Interviewer: A tryptophan sits in one helix of our site on an Actinomycetes acyl carrier protein. The target sequence is: MSESTTNTDPTAVREWITDQVARYVERDAADIDPDVDLVTYGMDSLRALTLSATIEDEFGLEVDESLAWDHRTVNAITQVLLAELARV

The starting nanobody is: DVQLVESGGGLVHPGGSLRLSCAASGRTFSVKVMGWFRQAPGKDREFVAAILVKFGVTYYADSVQGRFTISRDNDKNSVYLQMNSLKPEDTAVYYCAAKPGYKKVLRPEEYDYWGRGTQVTVSS

The predicted pose of the binder on its target:
């Protein structure tokens, strides 16, 4: 059975997620460090739910409403999303 | 309503290289993922590589990681598979495929559009 694979450049998806976060926390996207806990920028559980719904709409996924809240950073959210696309 | 045409297959010695091309035409605005699958005689069709058309994110089967590279040409609705360090076990018919959604990138049954395939033979 073929083994799943890894992505090689998540940059465009990470930037897209950063742009959504920036809108929700009212910051410039350039000021959001993808490895910093989003609570630092004012993310709360309601905004995290909204972000998860936005991701679901773009990618056609049924994501756990806690996706953005549980994964804390833009980079972690990005990696979970890209792994979900490859799930069999 | 989406047509895919592969080219670039052929016969090559082990360690050699080939570059496959896939041109998409028709209602290509709906295509979210393009990829490559292969089928060797007596085996099931298996995933090789895929690319998210909008985002450029790529996925590879473990058996080809580091040897094969998928890429895209945004302006021409084309994807490419550069195959290096070819081995006899890479011998197969290679199919280009496309799907309108992002889910389950590795699953051939999720791909709606398929090319006719191009033969790649790696032999001494």
């Amino acid at each position: 059975m073929s083994e799943s694979t890894t992505n090689t450049d998540p940059t465009a998806v990470r930037e897209w997620i950063t742009d959504q976060v920036a809108r929700y926390v009212e910051r410039d996207a350039a000021d959001i460090d993808p490895d910093v806990d989003l609570v630092t920028y004012g993310m709360d559980s309601l905004r995290a739910l909204t972000l998860s719904a936005t991701i679901e709409d773009e990618f056609g996924l049924e994501v756990d409403e806690s996706l953005a809240w549980d994964h804390r950073t833009v980079n972690a959210i990005t990696q979970v999303l890209l792994a979900e696309l490859a799930r069999v | 309503d989406v047509q895919l045409v592969e080219s670039g297959g052929g016969l090559v010695h082990p360690g050699g290289s080939l570059r496959l091309s896939c041109a998409a035409s028709g209602r290509t605005f709906s295509v979210k993922v393009m990829g490559w699958f292969r089928q060797a005689p007596g085996k099931d069709r298996e995933f090789v590589a895929a690319i998210l058309v909008k985002f450029g994110v790529t996925y590879y089967a473990d058996s080809v990681q580091g040897r094969f590279t998928i890429s895209r040409d945004n302006d021409k609705n084309s994807v490419y598979l550069q195959m290096n360090s070819l081995k006899p076990e890479d011998t197969a018919v290679y199919y280009c495929a496309a799907k309108p959604g992002y889910k389950k990138v590795l699953r051939p049954e999720e791909y709606d559009y398929w090319g006719r395939g191009t033969q790649v033979t790696v032999s001494s």

What meets that tryptophan?

Designer: Numbering each chain sequentially, the binder's Phe55 lies against the target's Trp16, beside a salt bridge from binder Lys54 to target Glu58. CDR2 and CDR3 supply most of the contacts. All structures and outcomes here are computed, with none measured experimentally.

Interviewer: What do K103S and K104S do in CDR3?

Designer: The mutant is about as likely to bind as the start, by the model. Ser103 only grazes the target's Leu61, where lysine rested, while Ser104 keeps the backbone hydrogen bond to target Leu85. Neither lysine side chain seems essential. The start remains the current lead.

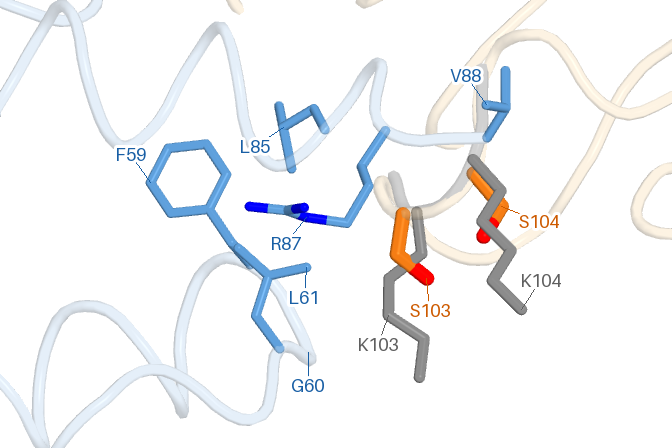
K103S and K104S near target Leu61 and Leu85, with old side chains gray, new ones orange and target residues blue. Dashes in these pictures mark polar contacts in a single prediction; the discussion ignores those that don't recur across predictions.

Interviewer: And T58R in CDR2, with Y102F in CDR3?

Designer: Predicted binding is essentially unchanged, so neither is kept. Arg58 retains both of threonine's hydrogen bonds to target Thr8, including the one between backbones. Phe102 covers the target's Phe59 and Leu85 as tyrosine does, suggesting that the hydroxyl is dispensable.

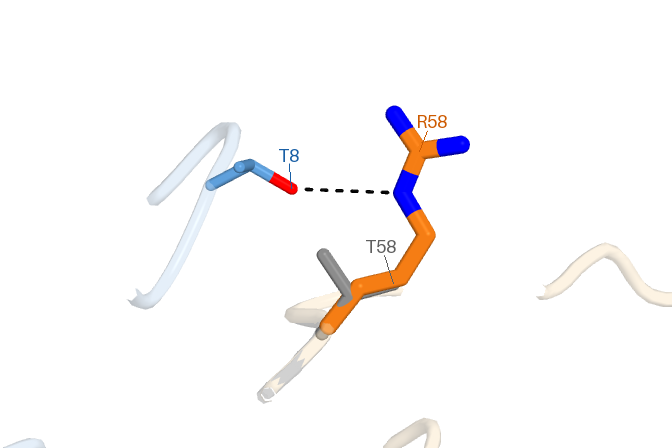
T58R beside target Thr8.

Interviewer: What about Y59P in CDR2?

Designer: It is far less likely to bind, by the model, which finds no reliable placement. The binder's Tyr59 touches target Thr5, Leu82 and Ala86 and hydrogen-bonds to the Leu82 backbone. Proline lacks that reach and hydroxyl, and may also distort the binder's strand.

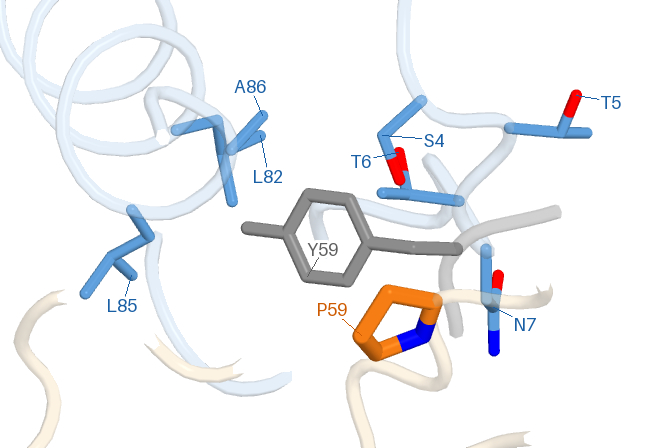
Y59P with target Thr5, Leu82 and Ala86.

Interviewer: How does Y102W fare?

Designer: The model makes it less likely to bind. Tryptophan keeps tyrosine's contacts with target Phe59 and Leu85 and adds a hydrogen bond to the target's Glu58 backbone, and its neighbors gain contacts too. These gains don't explain the decline, though the larger ring may fit awkwardly.

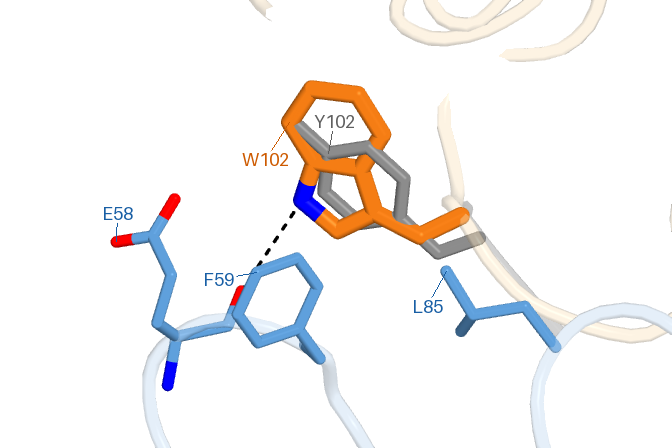
Y102W with target Glu58, Phe59 and Leu85.

Interviewer: What happens when Y59Q accompanies L106W in CDR3?

Designer: Binding becomes much less likely, by the model, and the pose is uncertain. Glutamine removes the ring against target Leu82, while tryptophan adds bulk where leucine meets target Ala86 and Val88. Either could be responsible.

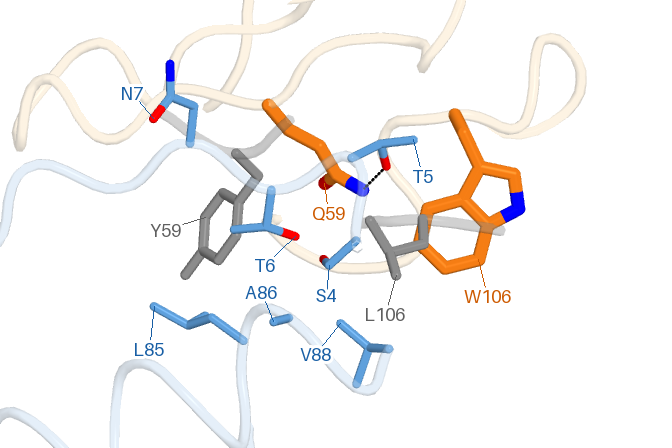
Y59Q and L106W near target Thr5, Ala86 and Val88.

Interviewer: And the adjacent pair Y102I and K103L?

Designer: This mutant is far less likely to bind in the prediction, with no dependable pose. The original residues lie on target Phe59, Leu85 and Leu61. Since position 103 tolerates serine, I suspect the loss of the ring at 102, but the pair doesn't isolate it.

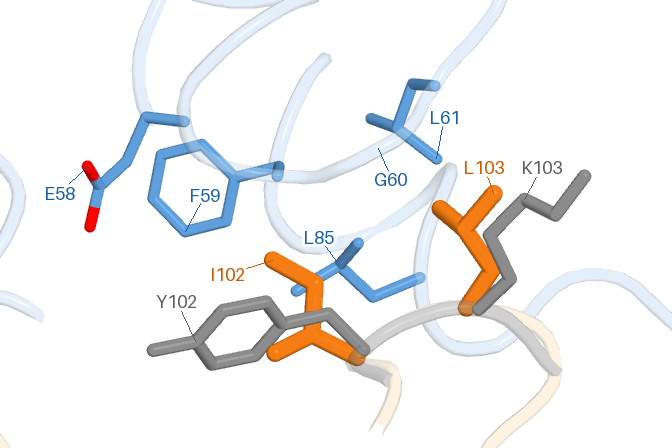
Y102I and K103L laid onto the lead's pose, near target Phe59, Leu61 and Leu85.

Interviewer: Does reversing a CDR3 charge with R107E matter?

Designer: By the model, binding is about equally likely, and the current lead stays. Glutamate rests on target Val88 just as arginine does, while the binder's Lys104 replaces Leu106 against that valine. Charge seems to matter little here.

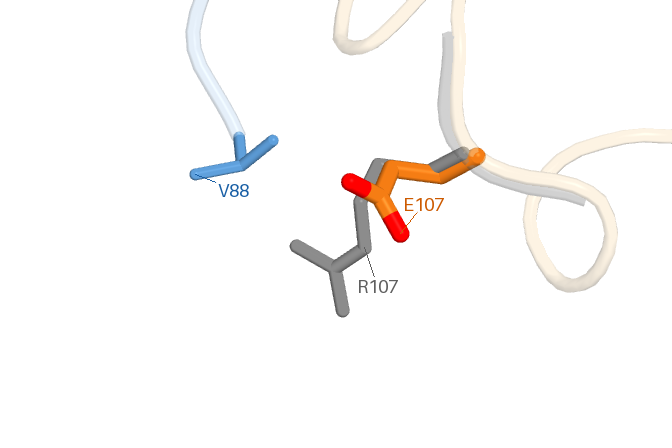
R107E beside target Val88.

Interviewer: What comes of V57L in CDR2 with Y102S?

Designer: The model rates it much less likely to bind and cannot place it with confidence. Val57 sits against target Leu82, where leucine might crowd. Serine is also too small to cover target Phe59 and Leu85 as tyrosine does. The two effects can't be separated.

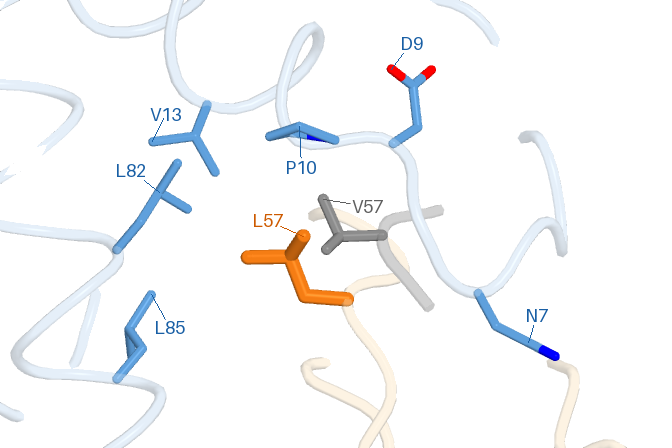
V57L near target Val13, Leu82 and Leu85.

Interviewer: How about L52M in CDR2 with R107L?

Designer: The predicted chance of binding falls sharply, and no trustworthy pose emerges. Leu52 only brushes target Leu85, and Arg107, on target Val88, can give way to glutamate. Those modest contacts don't explain so large a drop.

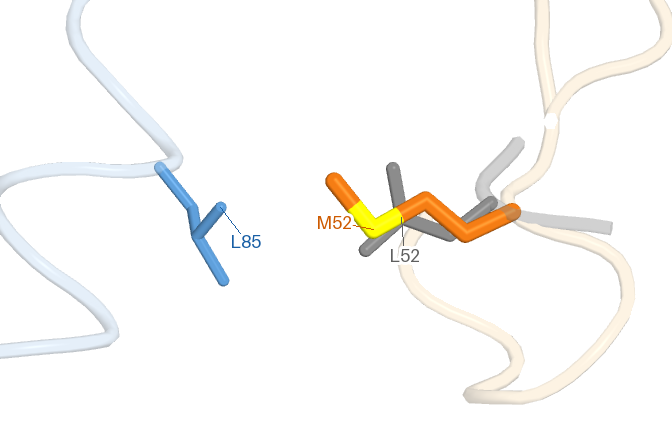
L52M beside target Leu85.

Interviewer: And Y59E together with L106F?

Designer: They leave the nanobody far less likely to bind, by the model, without a settled placement. Glutamate would put a charge by the target's nonpolar Leu82 and Ala86, and phenylalanine needs more room than leucine near target Val88. Tyr59's loss is a plausible cause, given the proline result, though both could contribute.

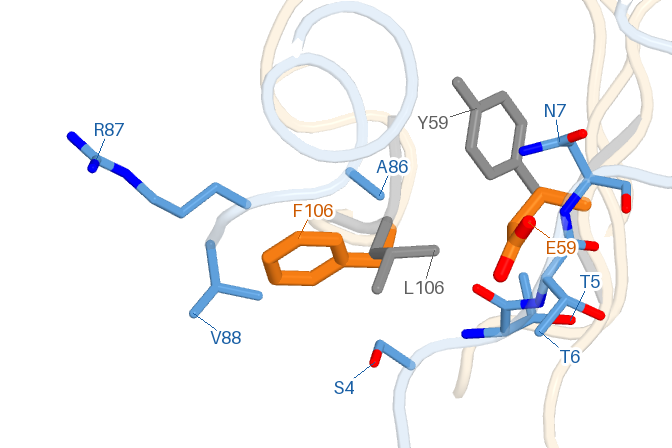
Y59E and L106F laid onto the lead's pose, near target Thr5, Ala86 and Val88.

Interviewer: What does F55G in CDR2 do alongside K104I?

Designer: Binding is much less likely in the model, and the pose is unresolved. Glycine removes the ring covering target Ala12, Val13, Trp16 and Phe59, probably leaving that hydrophobic patch bare. Branched isoleucine might also disturb the backbone bond from 104 to target Leu85.

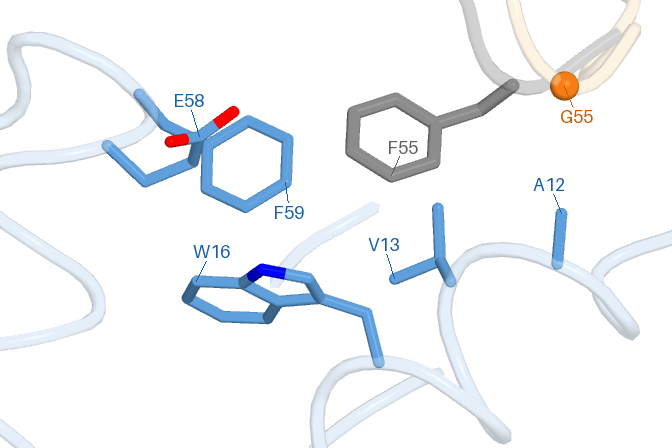
F55G laid onto the lead's pose, with target Ala12, Val13, Trp16 and Phe59.

Interviewer: And F55W on its own?

Designer: It is more likely to bind, by the model, and becomes the current lead. Tryptophan keeps phenylalanine's contacts with target Ala12, Val13, Trp16 and Phe59 and also reaches Glu58. The broader ring probably covers this patch more fully, although binder Leu106 loses touch with target Val88.

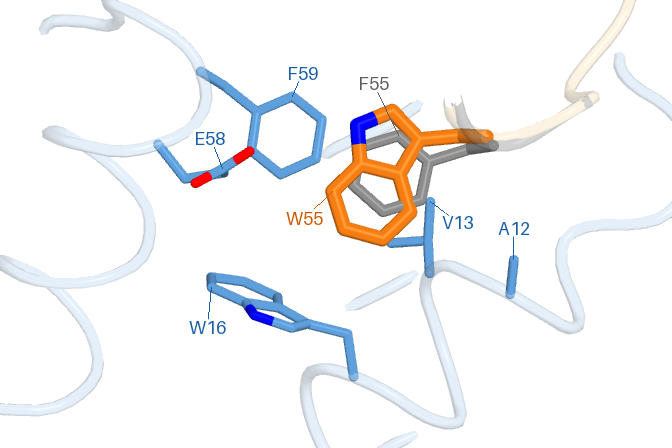
F55W with target Ala12, Val13, Trp16, Glu58 and Phe59.

Interviewer: What does V105M in CDR3 do to that design?

Designer: The mutant is predicted to be less likely to bind, so valine stays. Methionine still touches target Leu85, but the backbone hydrogen bonds to that residue from both 104 and 105 disappear. Leu106 regains target Val88, apparently without compensating. Compact valine may hold the loop in position for those bonds.

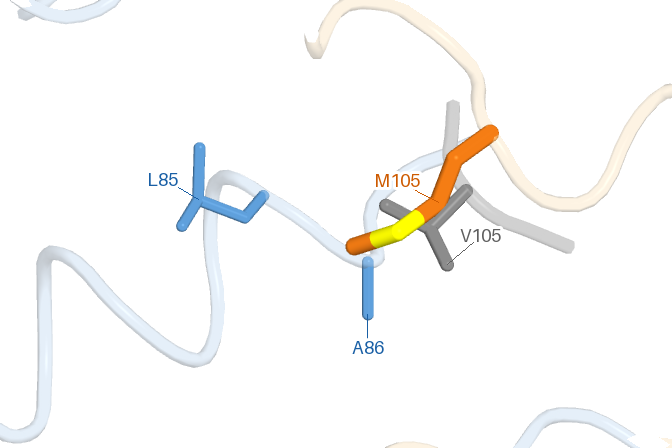
V105M with target Leu85 and Ala86.

Interviewer: How do Y102R and L106H fare together?

Designer: By the model, they make binding far less likely, with no credible pose. In the current lead, Tyr102 covers target Phe59 and Leu85, and Leu106 meets target Glu3, Thr5 and Ala86. Both substitutions bring more polar groups to largely nonpolar contacts, so either may hurt.

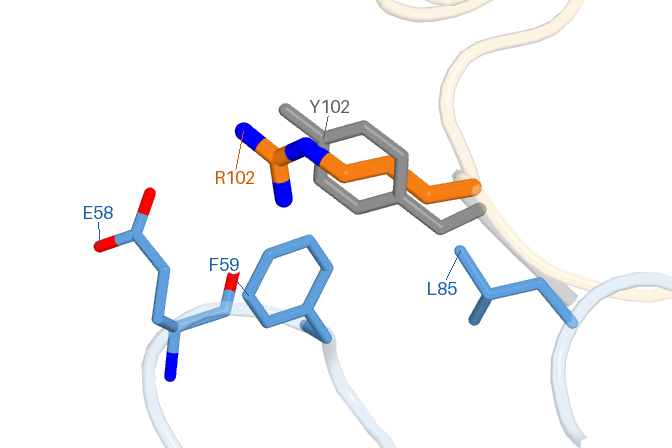
Y102R laid onto the lead's pose, near target Glu58, Phe59 and Leu85.

Interviewer: What about K103P with K104G?

Designer: This mutant is more likely to bind than the current lead, by the model, and replaces it. Proline keeps the contact with target Leu61, and glycine the backbone bond to target Leu85. The binder's Tyr59 and Leu106 gain packing on target Leu82 and Val88, respectively. Rigid proline beside flexible glycine may favor a suitable turn, but neither earns the credit alone.

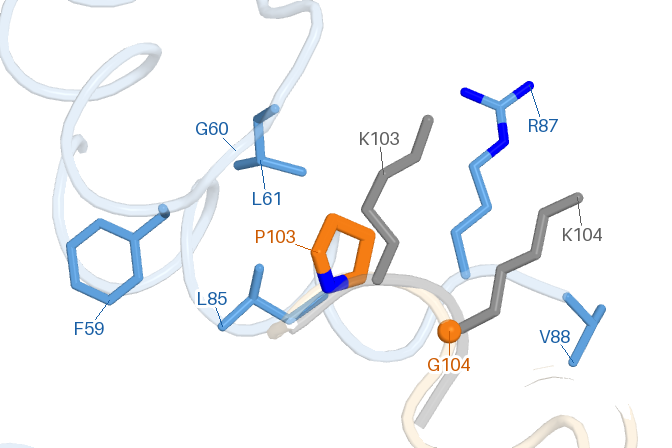
K103P and K104G near target Leu61, Leu85 and Val88.

Interviewer: And T58S with E110K in CDR3?

Designer: The model finds it more likely to bind, so both are carried forward. Serine keeps the backbone pairing with target Thr8 but loses threonine's other hydrogen bond, and neither residue at 110 touches the target steadily. Binder Phe47, Asp62 and Leu106 also lose contacts, so the contacts don't explain the gain. Lysine might suit this acidic target at a distance, but that is conjecture.

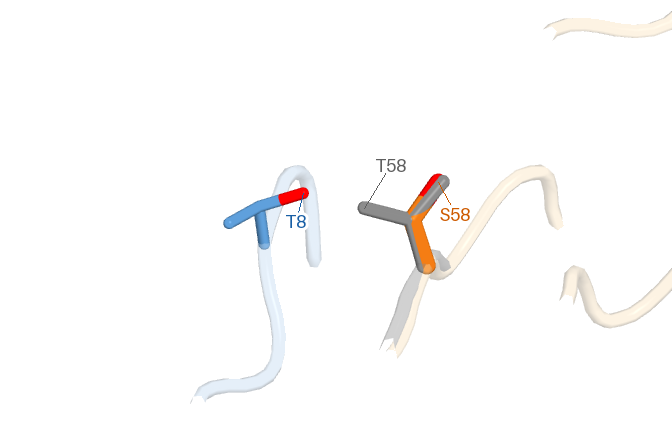
T58S beside target Thr8.

Interviewer: Which design comes out best overall?

Designer: The one carrying F55W, T58S, K103P, K104G and E110K. By the model, it is far more likely to bind than the start, and its interface is confidently predicted. Its sequence is: DVQLVESGGGLVHPGGSLRLSCAASGRTFSVKVMGWFRQAPGKDREFVAAILVKWGVSYYADSVQGRFTISRDNDKNSVYLQMNSLKPEDTAVYYCAAKPGYPGVLRPEKYDYWGRGTQVTVSS

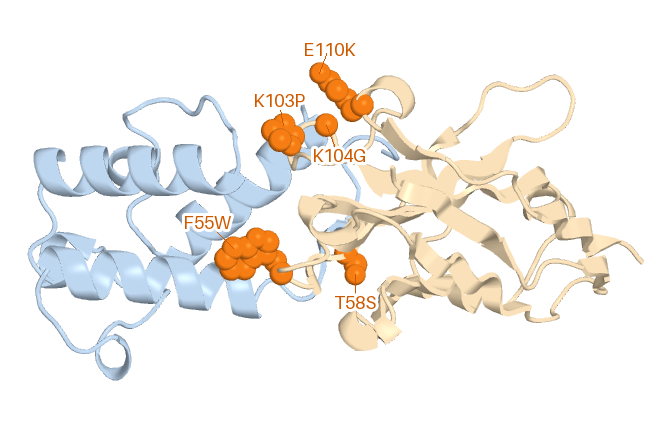
The final complex, with the target pale blue, the binder pale orange and side chains that differ from the start as orange spheres.

Interviewer: So what does this target want from a binder?

Designer: The predictions favor three aromatic anchors. Tryptophan at binder position 55 covers the patch around target Trp16. Tyr59 lies on target Leu82 and Ala86 while hydrogen-bonding to the backbone. Position 102 suits tyrosine or phenylalanine against target Phe59 and Leu85, with tryptophan less favorable.

They also favor preserving backbone hydrogen bonds, from binder 58 to target Thr8 and from 104 and 105 to target Leu85. Compact valine suits 105, and the proline-glycine pair suits 103 and 104. Lys54 keeps its salt bridge to target Glu58, though no mutant tests it, while 58 and 107 allow some variety.

The predictions argue against methionine at 105 and against giving up the anchor rings. Larger or polar replacements for Leu106 also warrant caution, although that evidence, like much of the evidence on the rings, comes from paired substitutions.